Biochemist: A valine sits on a strand at the heart of this site, with isoleucines beside it and glutamates around the rim. The target is an IrrE N-terminal-like domain-containing protein, and the binder is a 76-residue minibinder.

The target sequence is: MVSKQQIDLKIDELLRRYNTRDPFLIAEEKGIVVITENLGDIFGYYHKVSRIPIIHINERLSYQNQVFTCFHELGHAIFHPDENTPKLSLVSLCSEIRIEAEANYFATKFLIDGSHHDYYIQTKQELLQYYGIPKEMERFI

The starting binder is: GKEDLKILLKILLKFLKQNKDDPQRALNFAARVSSNLESPTDGEILATAFGIGYDLFMRGEDDKIDPDGMIEELMQ

This is the structural model for those sequences.
């Protein structure tokens, strides 16, 4: 079980270590294989093959949803490396399962870099839209 | 094991295809994955198979890439 405070500290650590908010670069630097492919209605998933961590992302997603999904699965690779993690899909964005909530919180908070302060953003939904974060993540901001 | 190597080779070749504008990135990444395998022999097999597939891909001979067959042959 990982607290929101622990997730926030990990985000700060990753930013200091890798100097990027690009989840594909962070995954690569951590030795995680990221592959895009047609996954039908699935956004993505995380698993290991011979101890090699692998993230699969649906090529049919918009770029913003691919980035969110990559962060979500990266969250599993970091916080739940040896757990049987669910596949992410449109219907599971609302999941209150603990490990899904932790991965979604990680993805949401990593994407919010403060750049929105240069614009007229007044609601949480406008904020999520600005960062390309799924609307279901409102509960984490 | 042999089935895991087939899976990894297919994934690495797909990574190469996704990064065709920077093939050195795919070469470097394949080497890192191969070196992370617990078995040095499996690492050598995967690196060799990827190299063969890489050369075929760069020549435009994608239709000749047979990842399952490459692993089977190298493990004989």
């Amino acid at each position: 079980m990982v607290s929101k405070q622990q997730i926030d500290l990990k985000i700060d650590e990753l930013l200091r270590r890798y100097n990027t908010r690009d989840p594909f670069l962070i995954a690569e630097e951590k030795g995680i294989v990221v592959i895009t492919e047609n996954l039908g209605d699935i956004f993505g998933y995380y698993h290991k093959v011979s101890r090699i961590p692998i993230i699969h992302i649906n090529e049919r997603l918009s770029y913003q949803n691919q980035v969110f999904t990559c962060f979500h699965e990266l969250g599993h690779a970091i916080f739940h490396p040896d757990e049987n993690t669910p596949k992410l899909s449109l219907v599971s964005l609302c999941s209150e399962i603990r490990i899904e909530a932790e991965a979604n919180y990680f993805a949401t908070k990593f994407l919010i870099d403060g750049s929105h302060h240069d614009y007229y953003i007044q609601t949480k939904q406008e904020l999520l839209q600005y960062y390309g974060i799924p609307k279901e993540m409102e509960r984490f901001i | 094991g042999k089935e895991d190597l087939k899976i990894l080779l297919k994934i690495l070749l797909k990574f190469l295809k996704q990064n065709k504008d920077d093939p050195q990135r795919a070469l470097n990444f394949a080497a890192r994955v191969s070196s992370n395998l617990e078995s040095p022999t499996d690492g050598e097999i995967l690196a060799t198979a990827f190299g063969i597939g890489y050369d075929l891909f760069m020549r435009g001979e994608d239709d000749k890439i047979d990842p399952d067959g490459m692993i089977e042959e190298l493990m004989q």

How do they meet?

Structural biologist: The structures and binding changes here are all computed, not measured. The binder's first helix runs from target V49 and S50 across the strand carrying V33, I35, T36 and E37. Its second helix and the following loop reach target E28, E29, V33, R51 and I52. Each design is compared with the working design, the best one so far.

Biochemist: What does K14D do in the binder's first helix?

Structural biologist: It ranks about the same, so the start remains the working design. K14 rests against target I35 and forms a salt bridge with E37. An aspartate might be expected to repel that glutamate, but the variant has no reliable pose, and the contacts don't explain the tie.

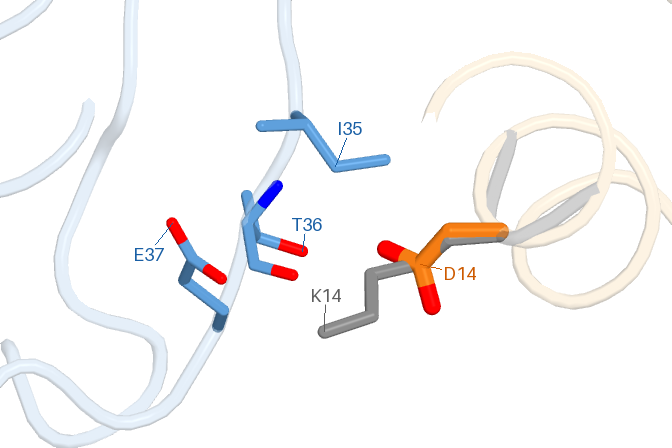
K14D laid onto the earlier design's pose near target I35, T36 and E37, with the old side chain gray, the new one orange and the target's residues blue. Here and below, any dashes link polar atoms that lie close in one sampled model; the discussion ignores those that don't recur across predictions.

Biochemist: And Q18F, a turn further along?

Structural biologist: That is a poorer predicted binder. Q18 touches target I35 and hydrogen-bonds to both the backbone and side chain of T36. The variant's placement is uncertain, but a phenyl ring cannot make those bonds, which is the likely cost.

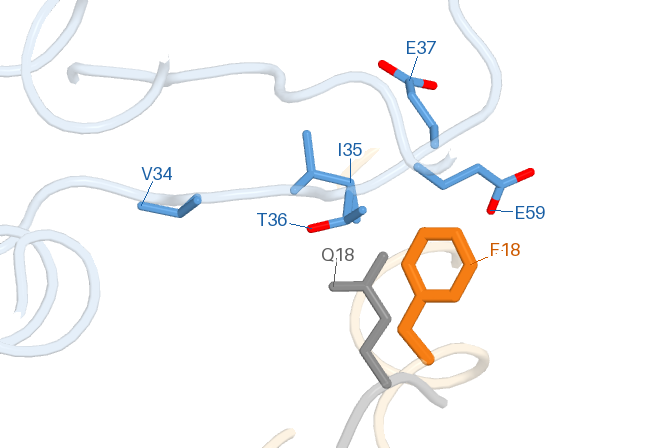
Q18F beside target V34, I35, T36 and E37.

Biochemist: What about Q18K together with L37R?

Structural biologist: The pair ranks worse, with no dependable pose. Lysine can donate hydrogen bonds to target T36 but cannot accept them as an amide does. In the binder's loop, arginine puts a charge where L37 covers target I52. Either mutation could be responsible.

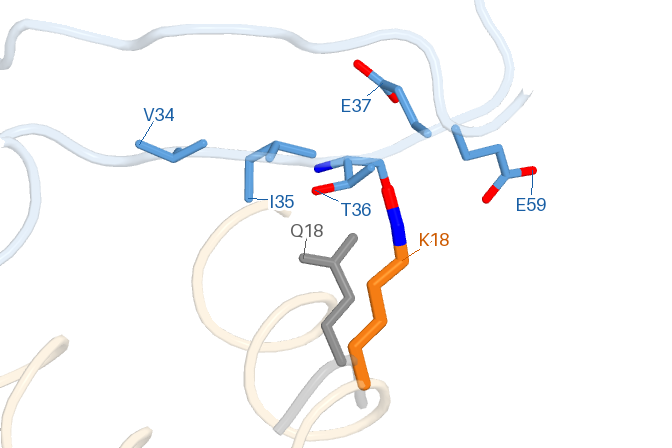
Q18K near target V34, I35, T36 and E37.

Biochemist: How does I11T fare, in the middle of the first helix?

Structural biologist: It is predicted to strengthen binding greatly, and it becomes the working design. I11 contacts target V33 and I54. T11 keeps both and adds I35, while binder L12 now reaches target V33. Threonine is branched like isoleucine but smaller, so it may let the helix settle closer to the strand.

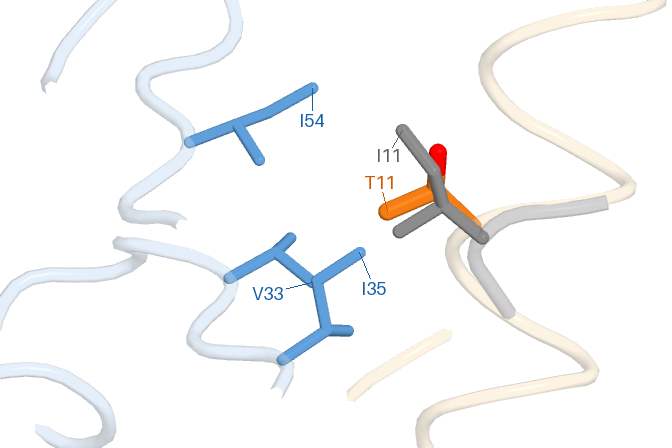
I11T among target V33, I35 and I54.

Biochemist: With T11 in place, what happens with F15L?

Structural biologist: It ranks far worse. F15, on the first helix, lies against target V33, whereas leucine only grazes V34 and I35. Binder T11 also loses target V33 and I54, and binder L12 loses target V33. The ring seems to help seat this whole stretch of helix.

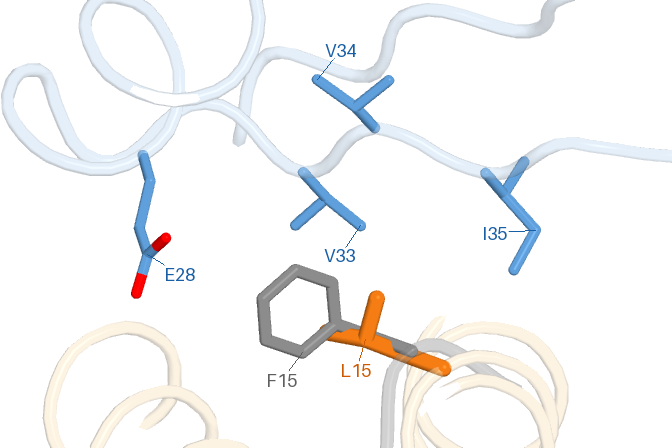
F15L with target E28, V33, V34 and I35.

Biochemist: And F29D, in the second helix?

Structural biologist: That underperforms badly in silico. F29 spans target E28, G31 and V33, while aspartate holds no lasting contact. Binder T11, L12 and F15 all lose target V33, with F15 shifting to I35. A short acid probably covers this hydrophobic patch poorly, and target E28 may repel it.

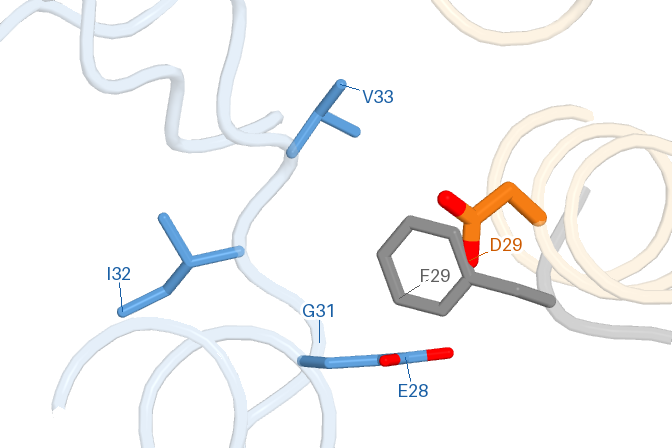
F29D facing target E28, G31, I32 and V33.

Biochemist: What does R32Y do on that same helix?

Structural biologist: It is predicted to weaken binding. R32 hydrogen-bonds to the backbone of target E29. Tyrosine leans on target G31 instead, and binder L12 slips off target V33. Arginine is a long, flexible donor, well suited to a backbone carbonyl near a helix end, and the ring's packing apparently doesn't replace that.

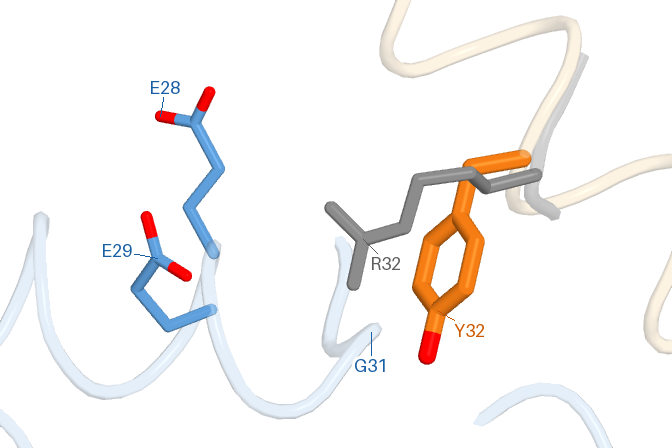
R32Y near target E28, E29 and G31.

Biochemist: Back on the first helix, how about L12V with Q18Y?

Structural biologist: This design is a much poorer predicted binder, and it cannot be placed with confidence. Valine shortens a side chain that reaches target V33, and tyrosine puts a bulky ring where an amide bonds to target T36. Both are plausible costs, but they can't be separated here.

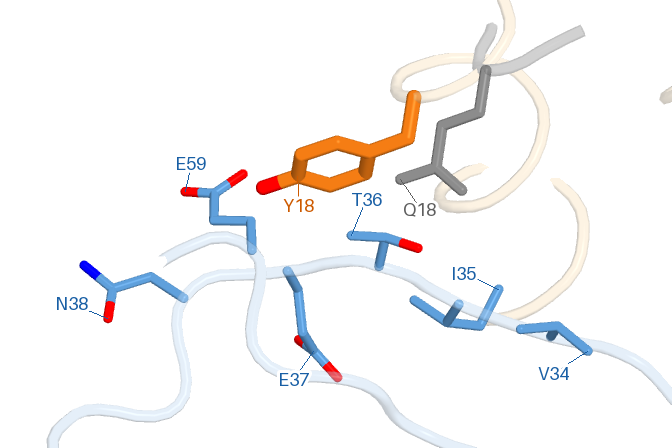
Q18Y alongside target V34, I35, T36, E37 and N38.

Biochemist: What comes of G1P with F15D?

Structural biologist: It ranks far worse, and its pose is unresolved. G1, at the binder's tip, only brushes target S50, while F15 covers target V33. Bringing a charge to that valine looks the likelier problem, though the proline may contribute.

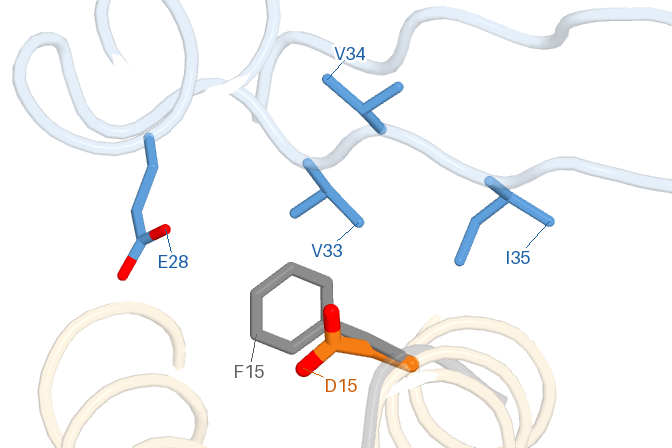
F15D near target E28, V33, V34 and I35.

Biochemist: And D4S, near the start of the first helix?

Structural biologist: It underperforms in silico. D4 hydrogen-bonds to target S50 and sits against V49. Serine keeps the bond but loses the valine, which suggests that this position benefits from some bulk as well as polarity.

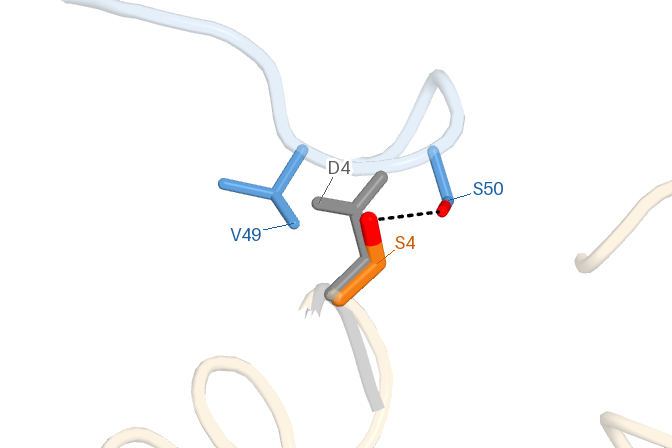
D4S beside target V49 and S50.

Biochemist: What if L8R and K14R come together on that helix?

Structural biologist: They are predicted to weaken binding sharply, and no trustworthy pose emerges. L8 nestles against target V49 and I52, hydrophobic neighbours that should suit arginine poorly. K14R keeps the positive charge that pairs with target E37, so it seems milder, but neither mutation is tested alone.

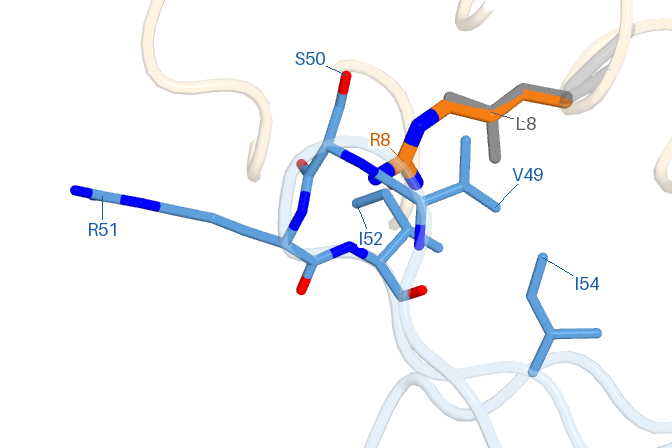
L8R laid onto the earlier design's pose, with target V49, S50, R51, I52 and I54.

Biochemist: How does Q18N compare?

Structural biologist: It ranks far better and joins T11 in the working design. Asparagine keeps the hydrogen bonds to the backbone and side chain of target T36, though it gives up glutamine's contact with I35. Binder K14 now rests against target E37, and binder F29 reaches target I32. The same amide on a shorter stem may draw the surfaces together.

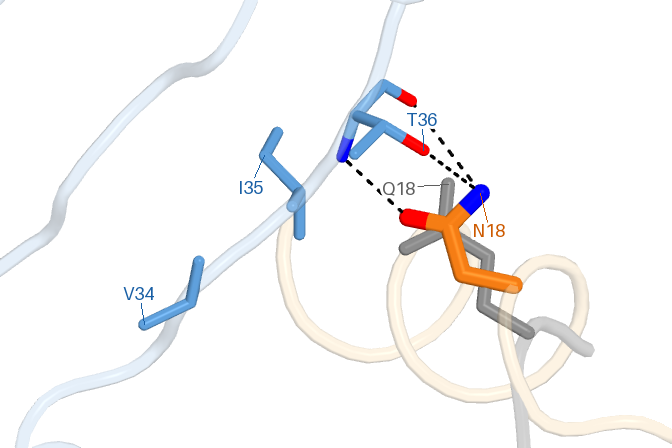
Q18N next to target V34, I35 and T36.

Biochemist: On that background, what does F15T do?

Structural biologist: It gives a far poorer predicted binder. Where phenylalanine presses on target V33, threonine only skims V33, V34 and I35. Binder T11 and L12 lose target V33, and binder F29 loses target G31. As with leucine, a smaller side chain appears to loosen its neighbours too.

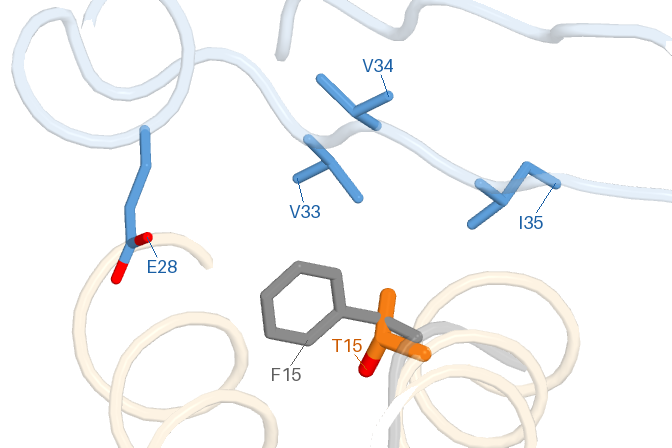
F15T opposite target E28, V33, V34 and I35.

Biochemist: And F15I?

Structural biologist: That also ranks far worse. There is no reliable pose to show what replaces the ring against target V33. Since isoleucine and leucine are both hydrophobic, I infer that this position needs phenylalanine's size or flat shape as well.

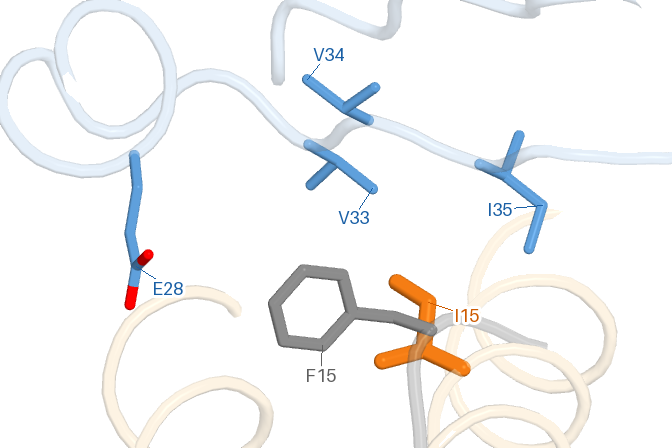
F15I shown with target E28, V33, V34 and I35.

Biochemist: What about L8F?

Structural biologist: It underperforms by a wide margin in silico, and its placement is uncertain. L8 fits against target V49 and I52, and a ring may be too large or rigid there. Hydrophobic character alone doesn't seem to be enough.

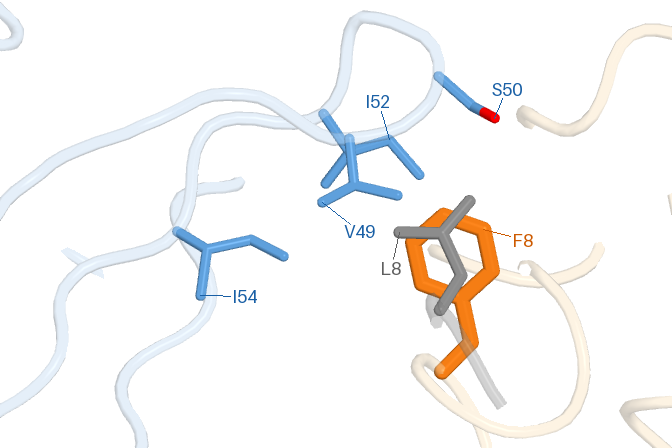
L8F near target V49, S50, I52 and I54.

Biochemist: How do K17E in the first helix and S39D in the loop fare together?

Structural biologist: They make a better predicted binder, and both enter the working design. Neither position has a persistent target contact before or after, so the contacts don't explain the gain. The added negative charge might affect the binder's own fold or its longer-range electrostatics, but neither mutation can take the credit alone.

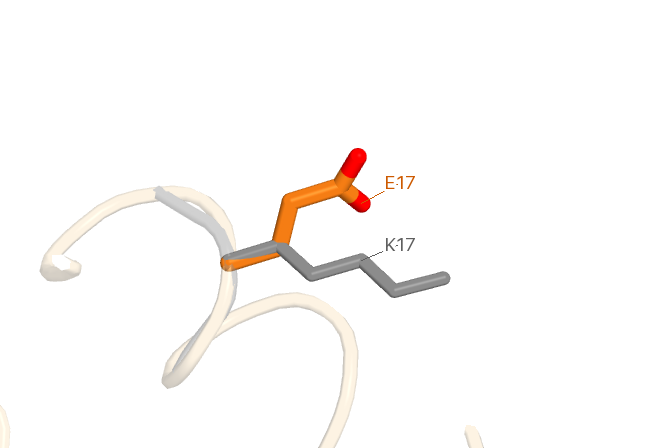
K17E, with no target residue close enough to be drawn.

Biochemist: With those in place, what does N18Q do?

Structural biologist: It ranks far worse, so N18 stays. Both amides touch target T36 and hydrogen-bond to its backbone and side chain. Glutamine adds target I35, but binder K14 no longer rests against target E37. This mirrors Q18N and supports the idea that the side chain's length matters even when the bonding partners are the same.

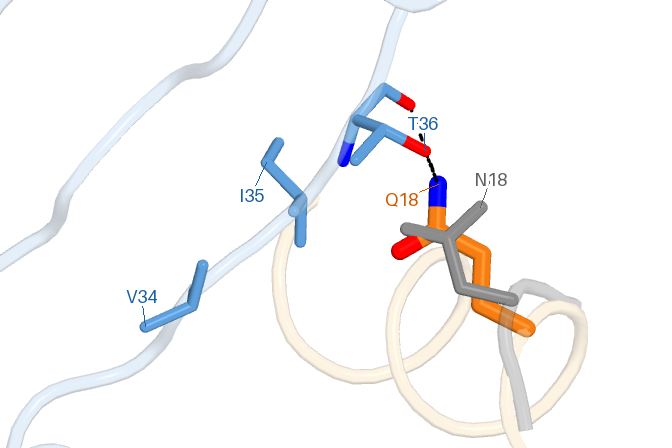
N18Q beside target V34, I35 and T36.

Biochemist: Which design is best overall?

Structural biologist: The one carrying I11T, K17E, Q18N and S39D. It ranks far better than the start, and its interface is predicted with confidence.

Its sequence is: GKEDLKILLKTLLKFLENNKDDPQRALNFAARVSSNLEDPTDGEILATAFGIGYDLFMRGEDDKIDPDGMIEELMQ

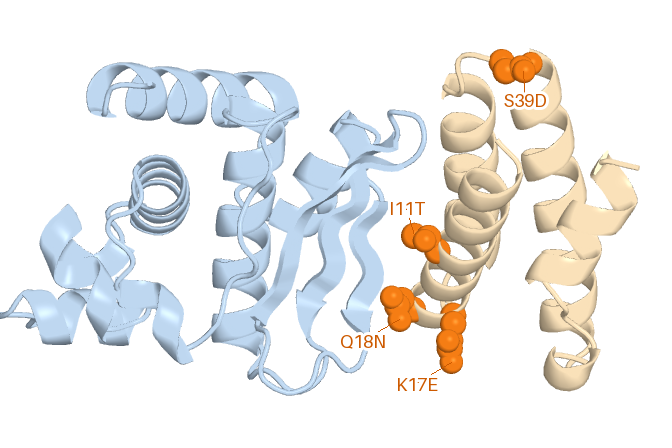
The whole final complex, with the target pale blue, the binder pale orange and the side chains that differ from the start as orange spheres.

Biochemist: So what does this target want from a binder?

Structural biologist: The predictions favor close, largely hydrophobic cover over target V33, supplied by the binder's F15 and F29 rings, L12 and a compact T11 that also meets target I35 and I54. Beside that, they favor leucine at binder position 8 against target V49 and I52. Binder I7, V33 and L37 extend the hydrophobic surface, though none is varied alone.

Around the edge, they favor polar groups of suitable reach: asparagine at 18 for target T36, arginine at 32 for the backbone of target E29, and aspartate at 4 for target V49 and S50. Binder R25 and E38 form modelled salt bridges with target E28 and R51, but their worth is untested. The acidic pair at binder positions 17 and 39 is favored without steady contact.

The predictions argue against smaller side chains at binder position 15, an acid at 29, a ring or probably a charge at 8, and the bulkier isoleucine at 11. At 18, they disfavor rings and even the extra length of glutamine, preferring a short amide that bonds to the target's strand.